The target was an RWD domain-containing protein from Drosophila. Its site consisted of an exposed strand edge, the helix beside it and the loops at either end of the strand.

Target sequence: MNTSSFEKLASFCKSLRDSELRTVALLGCPMKIRKSRHFFQLEVTIRGHVDTEMPPDSRISCKMVFMCPKFYPRSLPEVHIRSKKNFPDYLEDVIFSEYDRMTHLDRGSQYIIPMVSSALYMIEREEQKRSEHAIGENETRNL

Starting minibinder, 64 residues: MSKKEKKTIKIDAELSTLEELEKLVKESFKKADEGPAIVTFTFNFDKKNGRIFLNIVREYFEEE

Backbone model:
């Protein structure tokens, strides 16, 4: 690949990444971006926004960090989950299994959007399960 | 210069289109490419009545 081809590929990949950032903004997730000429790091705060009967301190959240190479999405990002709050370990395993599946089946696609969406869905589903369990316990105690 | 000064630039915007959001993000990145080696951006979003309220905080150290 010659130098001109590298510049065109880099510009195209940057365009796809920037388009993906716009879509993440539509999900309403706070974002923190740290960049230089050598790296691009995106941190997305994931928390459920569906009302539940759970106390705020019991709500599930995390920060999903994407370390994007120059040619993302052609090149794969490193994905990390940080700042976990009430975040069960099995959810992290499920999220990374989904990431592995996507990279195996859909190489070169945009990965940030489906990863963020999947994490949000899984957190909200887990909170729903915990809310239903707490309701069942209260009903039993009232007997 | 041995003393480094942290620079903080805050942008508050009310957006009605995705094109406006993309433009602000692109302009922010362009300024970062022209400036210091490491720049941190924090984007805080709020949605009310179909509008996006965006707060962008750009932090860097002005030195070397």
């Amino acid at each position: 690949m010659n130098t001109s081809s590298f510049e065109k590929l880099a510009s195209f990949c940057k365009s796809l990444r920037d388009s993906e950032l716009r879509t993440v903004a539509l999900l309403g997730c706070p974002m923190k971006i740290r960049k230089s000429r050598h790296f691009f790091q995106l941190e997305v705060t994931i928390r459920g926004h569906v009302d539940t009967e759970m106390p705020p301190d019991s709500r599930i959240s995390c920060k999903m960090v994407f370390m994007c190479p120059k040619f993302y999405p052609r090149s794969l990002p490193e994905v990390h989950i940080r700042s976990k709050k009430n975040f069960p370990d099995y959810l992290e395993d499920v999220i990374f299994s989904e990431y592995d599946r996507m990279t195996h089946l859909d190489r070169g696609s945009q990965y940030i959007i489906p990863m963020v969406s999947s994490a949000l869905y899984m957190i909200e589903r887990e909170e729903q399960k915990r809310s239903e369990h707490a309701i069942g316990e209260n009903e039993t105690r009232n007997l | 210069m041995s003393k480094k000064e942290k620079k903080t630039i805050k942008i508050d915007a009310e957006l009605s289109t995705l094109e406006e959001l993309e433009k602000l993000v692109k302009e922010s990145f362009k300024k970062a490419d022209e400036g210091p080696a490491i720049v941190t951006f924090t984007f805080n979003f709020d949605k009310k009545n179909g509008r996006i309220f965006l707060n962008i905080v750009r932090e860097y150290f002005e030195e070397e």

All structures and outcomes here came from computation, and none was measured in an experiment.

In the starting model, the binder's second strand paired with the target's edge, with backbone hydrogen bonds from binder Val39, Phe41 and Phe43 to target Lys35, Ile33 and Met31, respectively. The binder's first helix lay across the target's helix and strand. Each trial made one or two substitutions in the template, meaning the best binder up to that point, and was compared with it.

Trial 1 made the substitution Lys47→Met in a binder loop, where the lysine had no lasting contact with the target. The variant came out level in the prediction and was not kept. Methionine found no steady partner either, which suggested that this position contributed little to the interface.

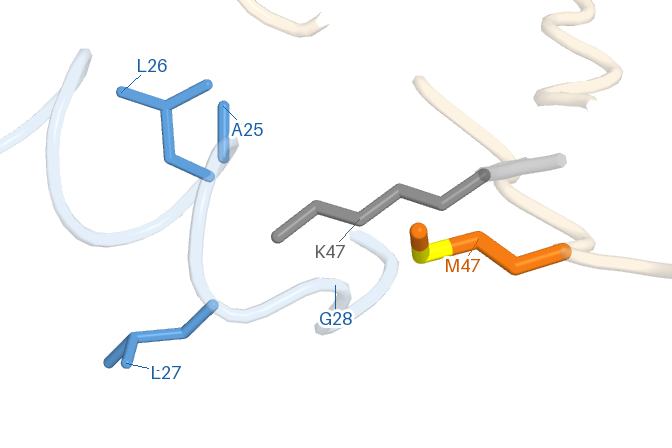
Binder Lys47→Met, with the old side chain in gray, the new one in orange and target Ala25, Leu26, Leu27 and Gly28 in blue. These views use one predicted model apiece and draw its polar contacts as dashes; the text goes by what most predictions agree on, which may be fewer bonds.

Trial 2 combined Asp33→Glu in the first helix with Thr40→Ser in the second strand. The aspartate had formed a salt bridge with target Lys35, and the threonine had rested against target Lys32. The pair came out behind in the prediction. The binder could not be placed reliably, so neither the longer acid nor the missing methyl group could be singled out as the cause.

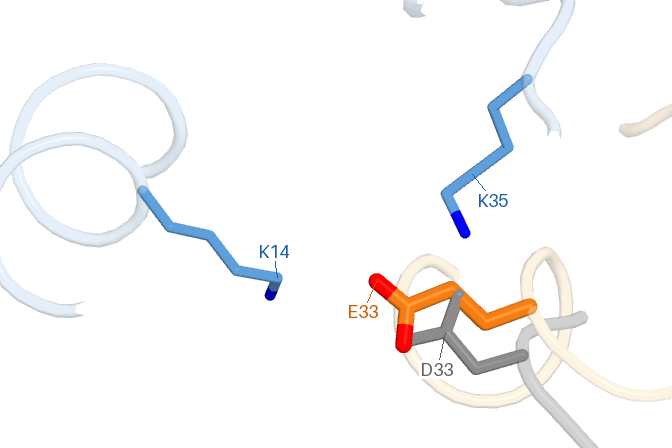
Asp33→Glu near target Lys14 and Lys35, with the variant laid onto the template's pose.

Trial 3 introduced Phe43→Asp and Lys47→Glu. Besides its backbone bond, binder Phe43 had lain against target Met31 and Ile33, while Lys47 had no regular partner. The prediction put this variant behind, with no dependable binding arrangement. A charge beside two nonpolar side chains was probably costly, since it would shed water without gaining a counter-charge, though that substitution was not tested alone.

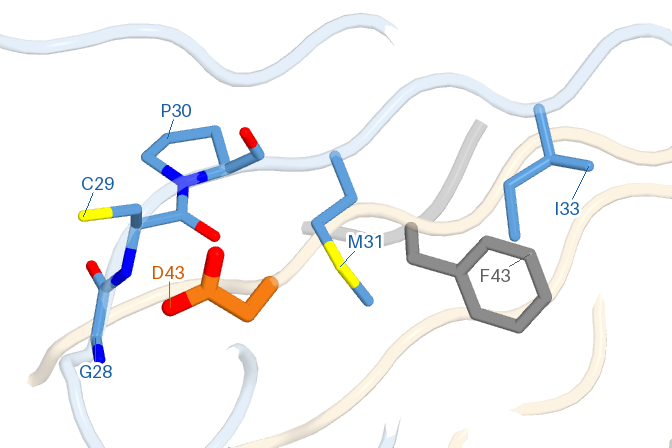
Phe43→Asp overlaid on the template's pose, beside target Pro30, Met31 and Ile33.

In trial 4, Thr40→Glu replaced the strand residue that touched target Lys32. The result was about even, and the template stayed. Glutamate kept that contact and added a salt bridge with target Arg34. Exposed ion pairs compete with water, which may explain why this one brought no clear gain.

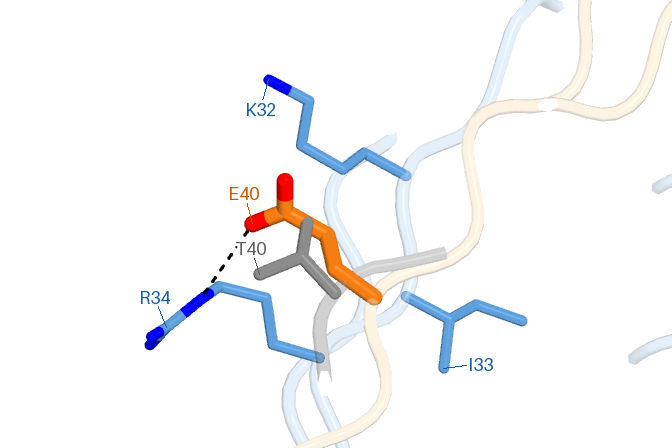
Thr40→Glu across from target Lys32, Ile33 and Arg34.

Trial 5 tested Glu22→Phe in the first helix, where the glutamate had leaned on target Arg22 and formed a salt bridge with it. This variant came out far ahead in the prediction and became the template. The ring lay against target Leu21, Arg22 and Ala25. Despite its arginine, this patch of helix apparently preferred nonpolar cover to an opposite charge.

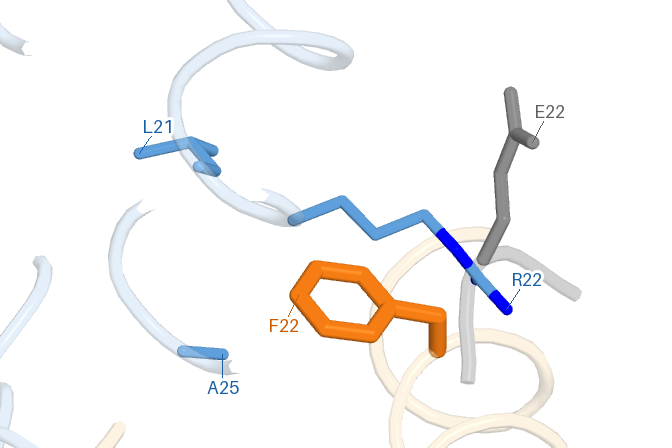
Glu22→Phe facing target Leu21, Arg22 and Ala25.

Trial 6 made Asp33→Val. In the new template, the aspartate formed salt bridges with both Lys14 and Lys35 of the target. The variant fell far behind, and its position on the target was uncertain. Valine could not balance either lysine's charge, and its branched side chain generally suits helices poorly, so either effect may have contributed.

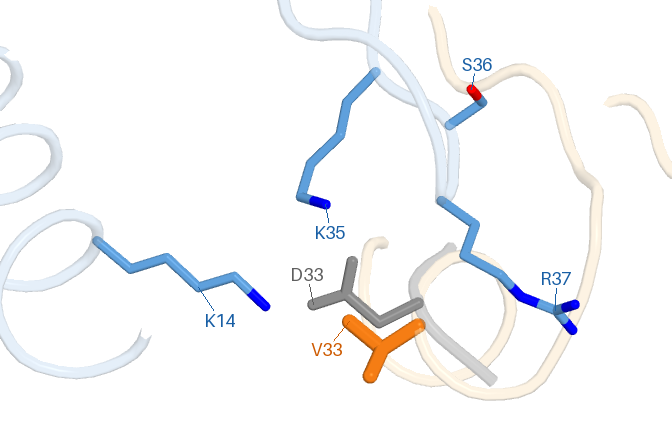
Asp33→Val superposed on the template's pose, near target Lys14, Lys35 and Arg37.

Trial 7 paired Glu34→Tyr with Val39→Ile. Binder Glu34, at the end of the first helix, had only grazed target Arg37, while Val39 had made a backbone bond to target Lys35. Together they came out far behind in the prediction. No trustworthy complex emerged to show why. Added bulk may have crowded this end of the site, but the two effects were not separated.

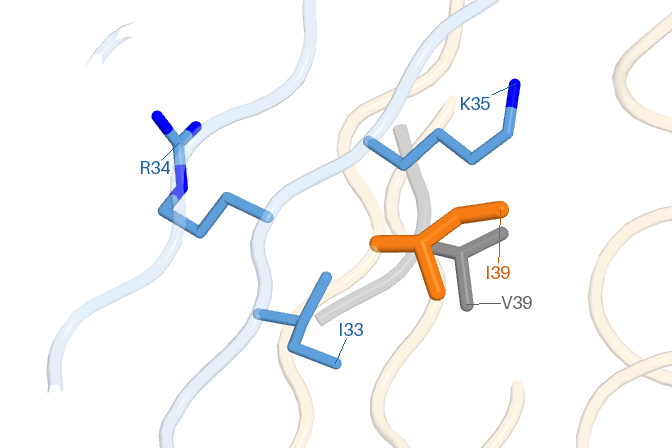
Val39→Ile laid onto the template's pose, alongside target Ile33, Arg34 and Lys35.

Trial 8 applied Phe29→Leu to a first-helix residue whose ring reached target Asp18, Leu21, Ile33, Lys35 and Phe40. Leucine came out behind. Of those partners it retained only Lys35, suggesting that the smaller side chain left the space between the target's helix and strands underfilled, at a cost in this template.

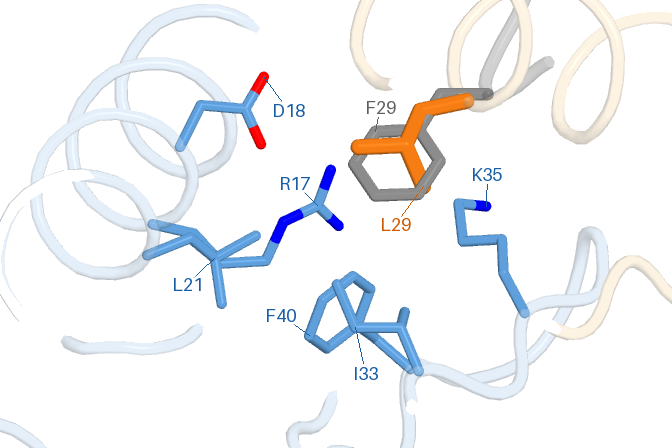
Phe29→Leu among target Asp18, Leu21, Ile33, Lys35 and Phe40.

Trial 9 reversed two charges in the first helix, through Glu19→Arg and Glu34→Arg. The first glutamate had formed a salt bridge with target Arg22, and the second had brushed target Arg37. The prediction left the variant far behind and could not settle where it sat. Both substitutions put positive charge near a target arginine, making repulsion a plausible cause at either position.

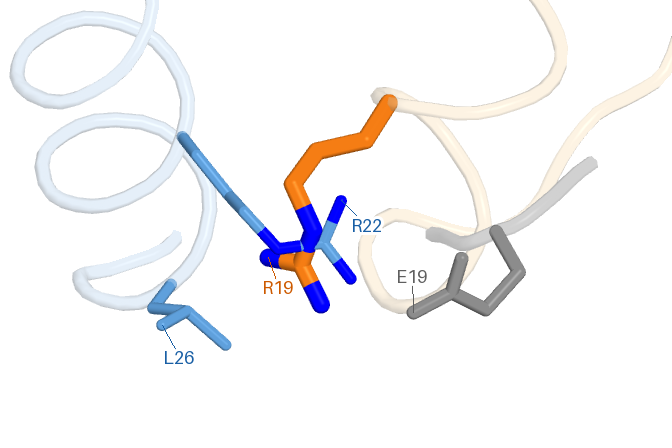
Glu19→Arg overlaid on the template's pose, near target Arg22 and Leu26.

In trial 10, Phe29→Gln replaced the ring that spanned the target's helix and strands. It came out far behind in the prediction. Glutamine touched target Lys35 and hydrogen-bonded to Arg17, but lost the other contacts. Since leucine had cost less, polarity in this largely hydrophobic pocket probably added to the penalty of poor filling.

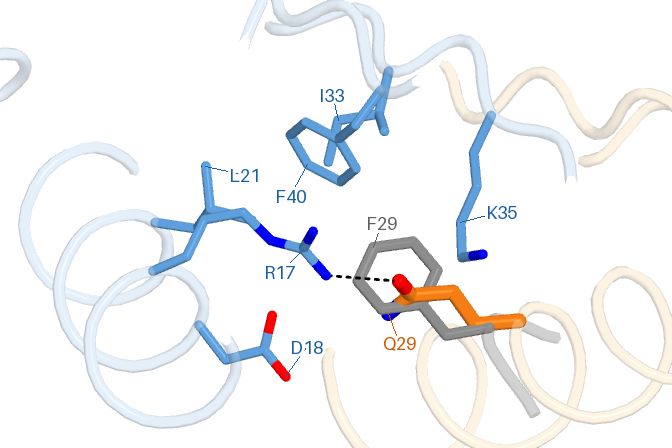
Phe29→Gln with target Arg17, Leu21, Ile33, Lys35 and Phe40.

Trial 11 joined Ala13→Pro, at a first-strand position with no steady target partner, to Phe45→Lys. The phenylalanine, in the second strand, had covered target Ala25, Gly28, Cys29 and Pro30. This design came out behind the template. Lysine merely skimmed Gly28, and binder Phe43 lost target Ile33, although new contacts appeared elsewhere, including a salt bridge from binder Glu63 to target Arg37. Uncovering the target loop was a likely cost, but the proline, still away from the target, could also have disturbed the binder's sheet.

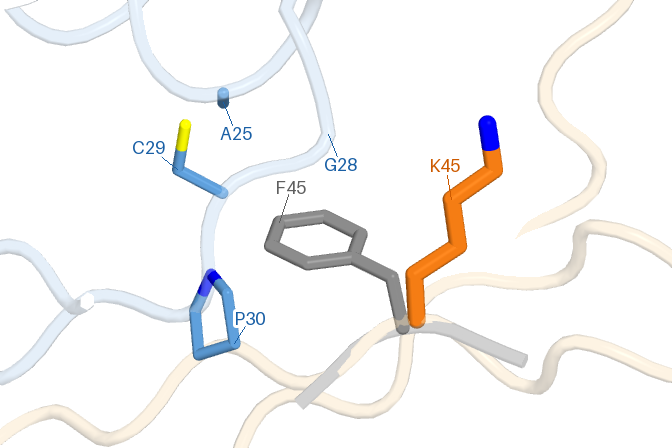
Phe45→Lys beside target Ala25, Gly28, Cys29 and Pro30.

Trial 12 made Ile38→Trp in the second strand, where isoleucine had met target Phe39. The prediction placed it far behind. Tryptophan reached target Arg34, Lys35 and Ser36 as well as Phe39, but further along the strand binder Phe43 traded target Ile33 for Ala25, and binder Phe45 lost target Cys29. The large ring seemed to gain its contacts by shifting the rest of the strand.

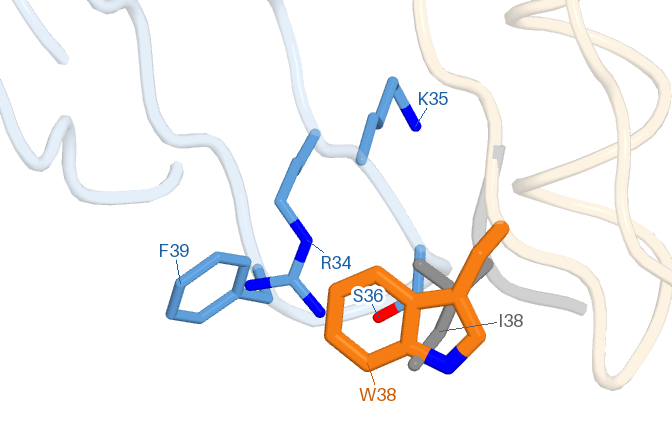
Ile38→Trp next to target Arg34, Lys35, Ser36 and Phe39.

Trial 13 tried Phe43→Ile at the strand position that lay against target Met31 and Ile33. Isoleucine came out far ahead in the prediction and was carried forward. It kept the backbone bond and side-chain contact with Met31 but no longer reached Ile33. The contacts alone did not explain the gain. A compact, beta-branched residue favors strand geometry and may have let the paired strands sit better.

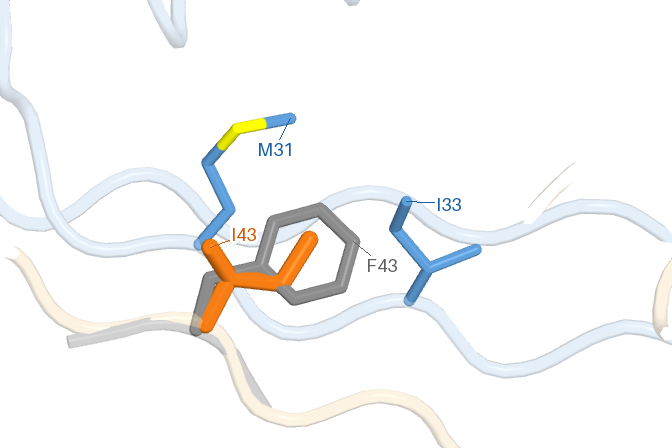
Phe43→Ile opposite target Met31 and Ile33.

In trial 14, Phe22→Met exchanged the ring lying on target Leu21, Arg22 and Ala25 for a flexible chain. The variant came out neither ahead nor behind, so phenylalanine stayed. Methionine touched only Arg22, which binder Leu18 now also reached. Nonpolar character may therefore have mattered more here than the ring's particular contacts.

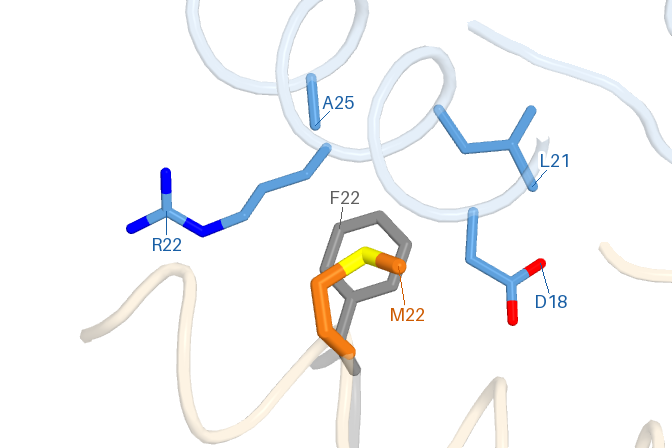
Phe22→Met near target Asp18, Leu21, Arg22 and Ala25.

Trial 15 combined Glu5→Leu, in a loop without steady target contact, with Phe41→Ile. Binder Phe41 had met target Ile33 through both backbone and side chain. The pair came out ahead in the prediction, and both substitutions entered the template. Ile41 kept only the backbone bond, Leu5 remained without a target partner, and binder Ala32 gained contact with target Ser36. Another compact strand residue may have improved the fit, although neither substitution was isolated.

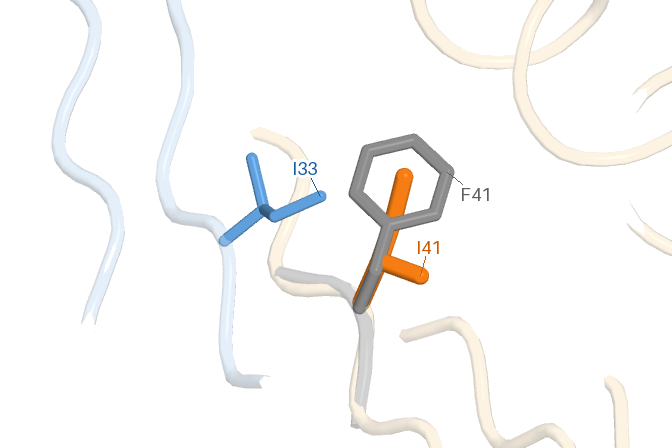
Phe41→Ile across from target Ile33.

Trial 16 brought Ile41→Trp together with Glu64→Tyr. The isoleucine had supplied a backbone bond to target Ile33, and the terminal glutamate had no persistent contact. This variant came out behind. Tryptophan kept the bond and pressed against target Ile33 and Lys35, while tyrosine found no partner. Binder Ala32 lost target Ser36 and binder Thr40 lost target Arg34, though other contacts formed. Bulk in mid-strand may have unsettled its neighbors, but a cost from the tyrosine could not be excluded.

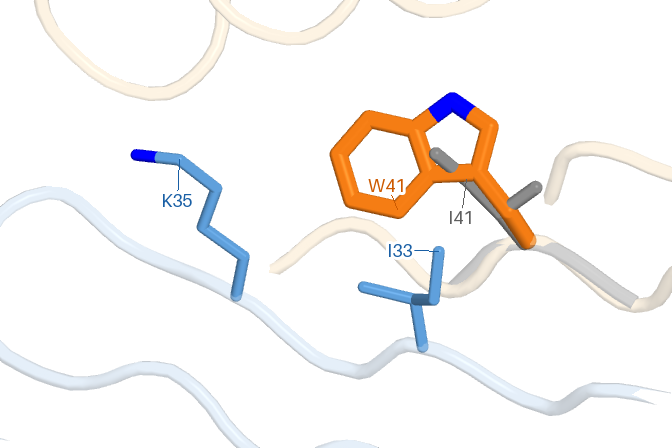
Ile41→Trp beside target Ile33 and Lys35.

Trial 17 repeated Phe22→Met in the updated template, where the ring still touched target Leu21, Arg22 and Ala25. The prediction was roughly a tie, and the template was retained. Methionine contacted target Asp18 and Arg22, while binder Leu18 reached target Ala25 and binder Glu19 formed a salt bridge with target Arg22. Neighboring residues appeared able to make up for the ring.

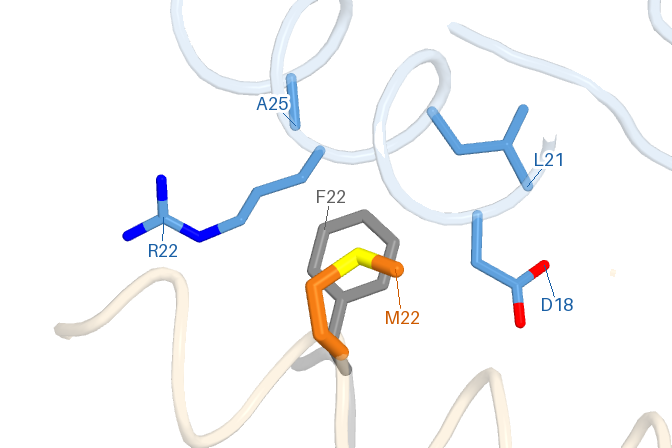
Phe22→Met facing target Asp18, Leu21, Arg22 and Ala25.

Trial 18 paired Phe29→Leu with Gly35→Glu. The ring had contacted target Leu21, Ile33, Lys35 and Phe40, and the loop glycine had lightly touched target Arg37. The variant came out about level and was not adopted. Leucine again kept only Lys35, and glutamate stayed at the fringe of Arg37. The contacts did not explain the difference from trial 8. Extra negative charge near the arginine may have offset the loss, or the revised template may have tolerated leucine better.

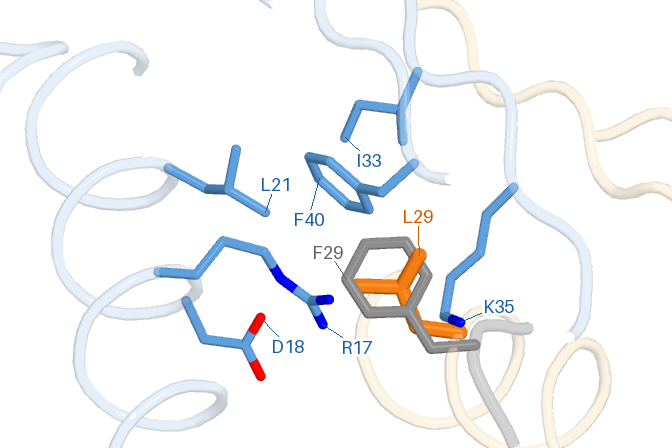
Phe29→Leu amid target Leu21, Ile33, Lys35 and Phe40.

Trial 19 made Glu34→Asp, at a helix-end residue that now had a backbone hydrogen bond to target Arg37. The prediction showed no real change, and glutamate was kept. Aspartate preserved both the bond and the charge, so side-chain length seemed to matter little between these two acids.

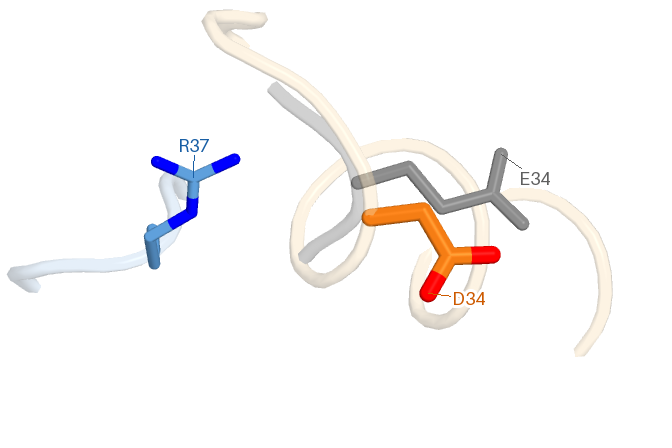
Glu34→Asp next to target Arg37.

The best design overall was the template from trial 15, carrying Glu5→Leu, Glu22→Phe, Phe41→Ile and Phe43→Ile. It came out far ahead of the starting binder in the prediction, with a confidently modelled interface.

Final sequence: MSKKLKKTIKIDAELSTLEELFKLVKESFKKADEGPAIVTITINFDKKNGRIFLNIVREYFEEE

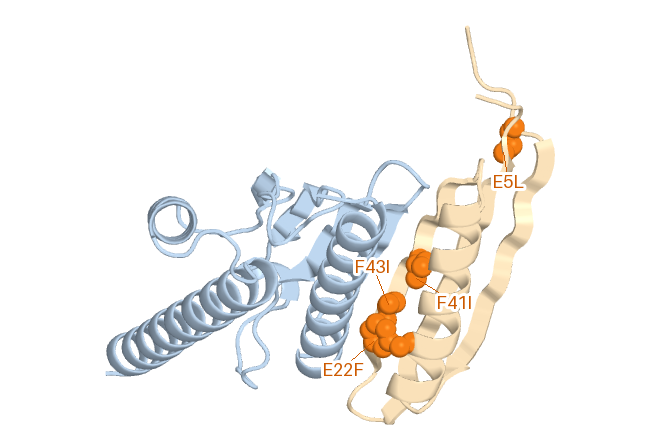
The whole final complex, with the target in pale blue, the binder in pale orange and the side chains that differ from the start as orange spheres.

The predictions favored a binder whose strand paired with target Met31, Ile33 and Lys35 through compact, beta-branched residues. Isoleucine at binder position 43 had the clearest support, while isoleucine at 41 was supported only together with Leu5, and valine remained at 39. On either side, binder Ile38 met target Phe39 and binder Phe45 covered the target loop from Gly28 to Pro30. On the binder's helix, the predictions favored phenylalanine or methionine at 22, phenylalanine at 29, where leucine held level in only one setting, and aspartate at 33 to meet target Lys14 and Lys35.

The clearest things to avoid in the binder were glutamine at 29, valine at 33 and tryptophan at 38. Paired substitutions also argued, less directly, against charged residues at 43 and 45, tryptophan at 41, and arginines facing target Arg22 and Arg37. Along the strand, the predictions favored side chains that fitted compactly over larger ones that touched more of the target.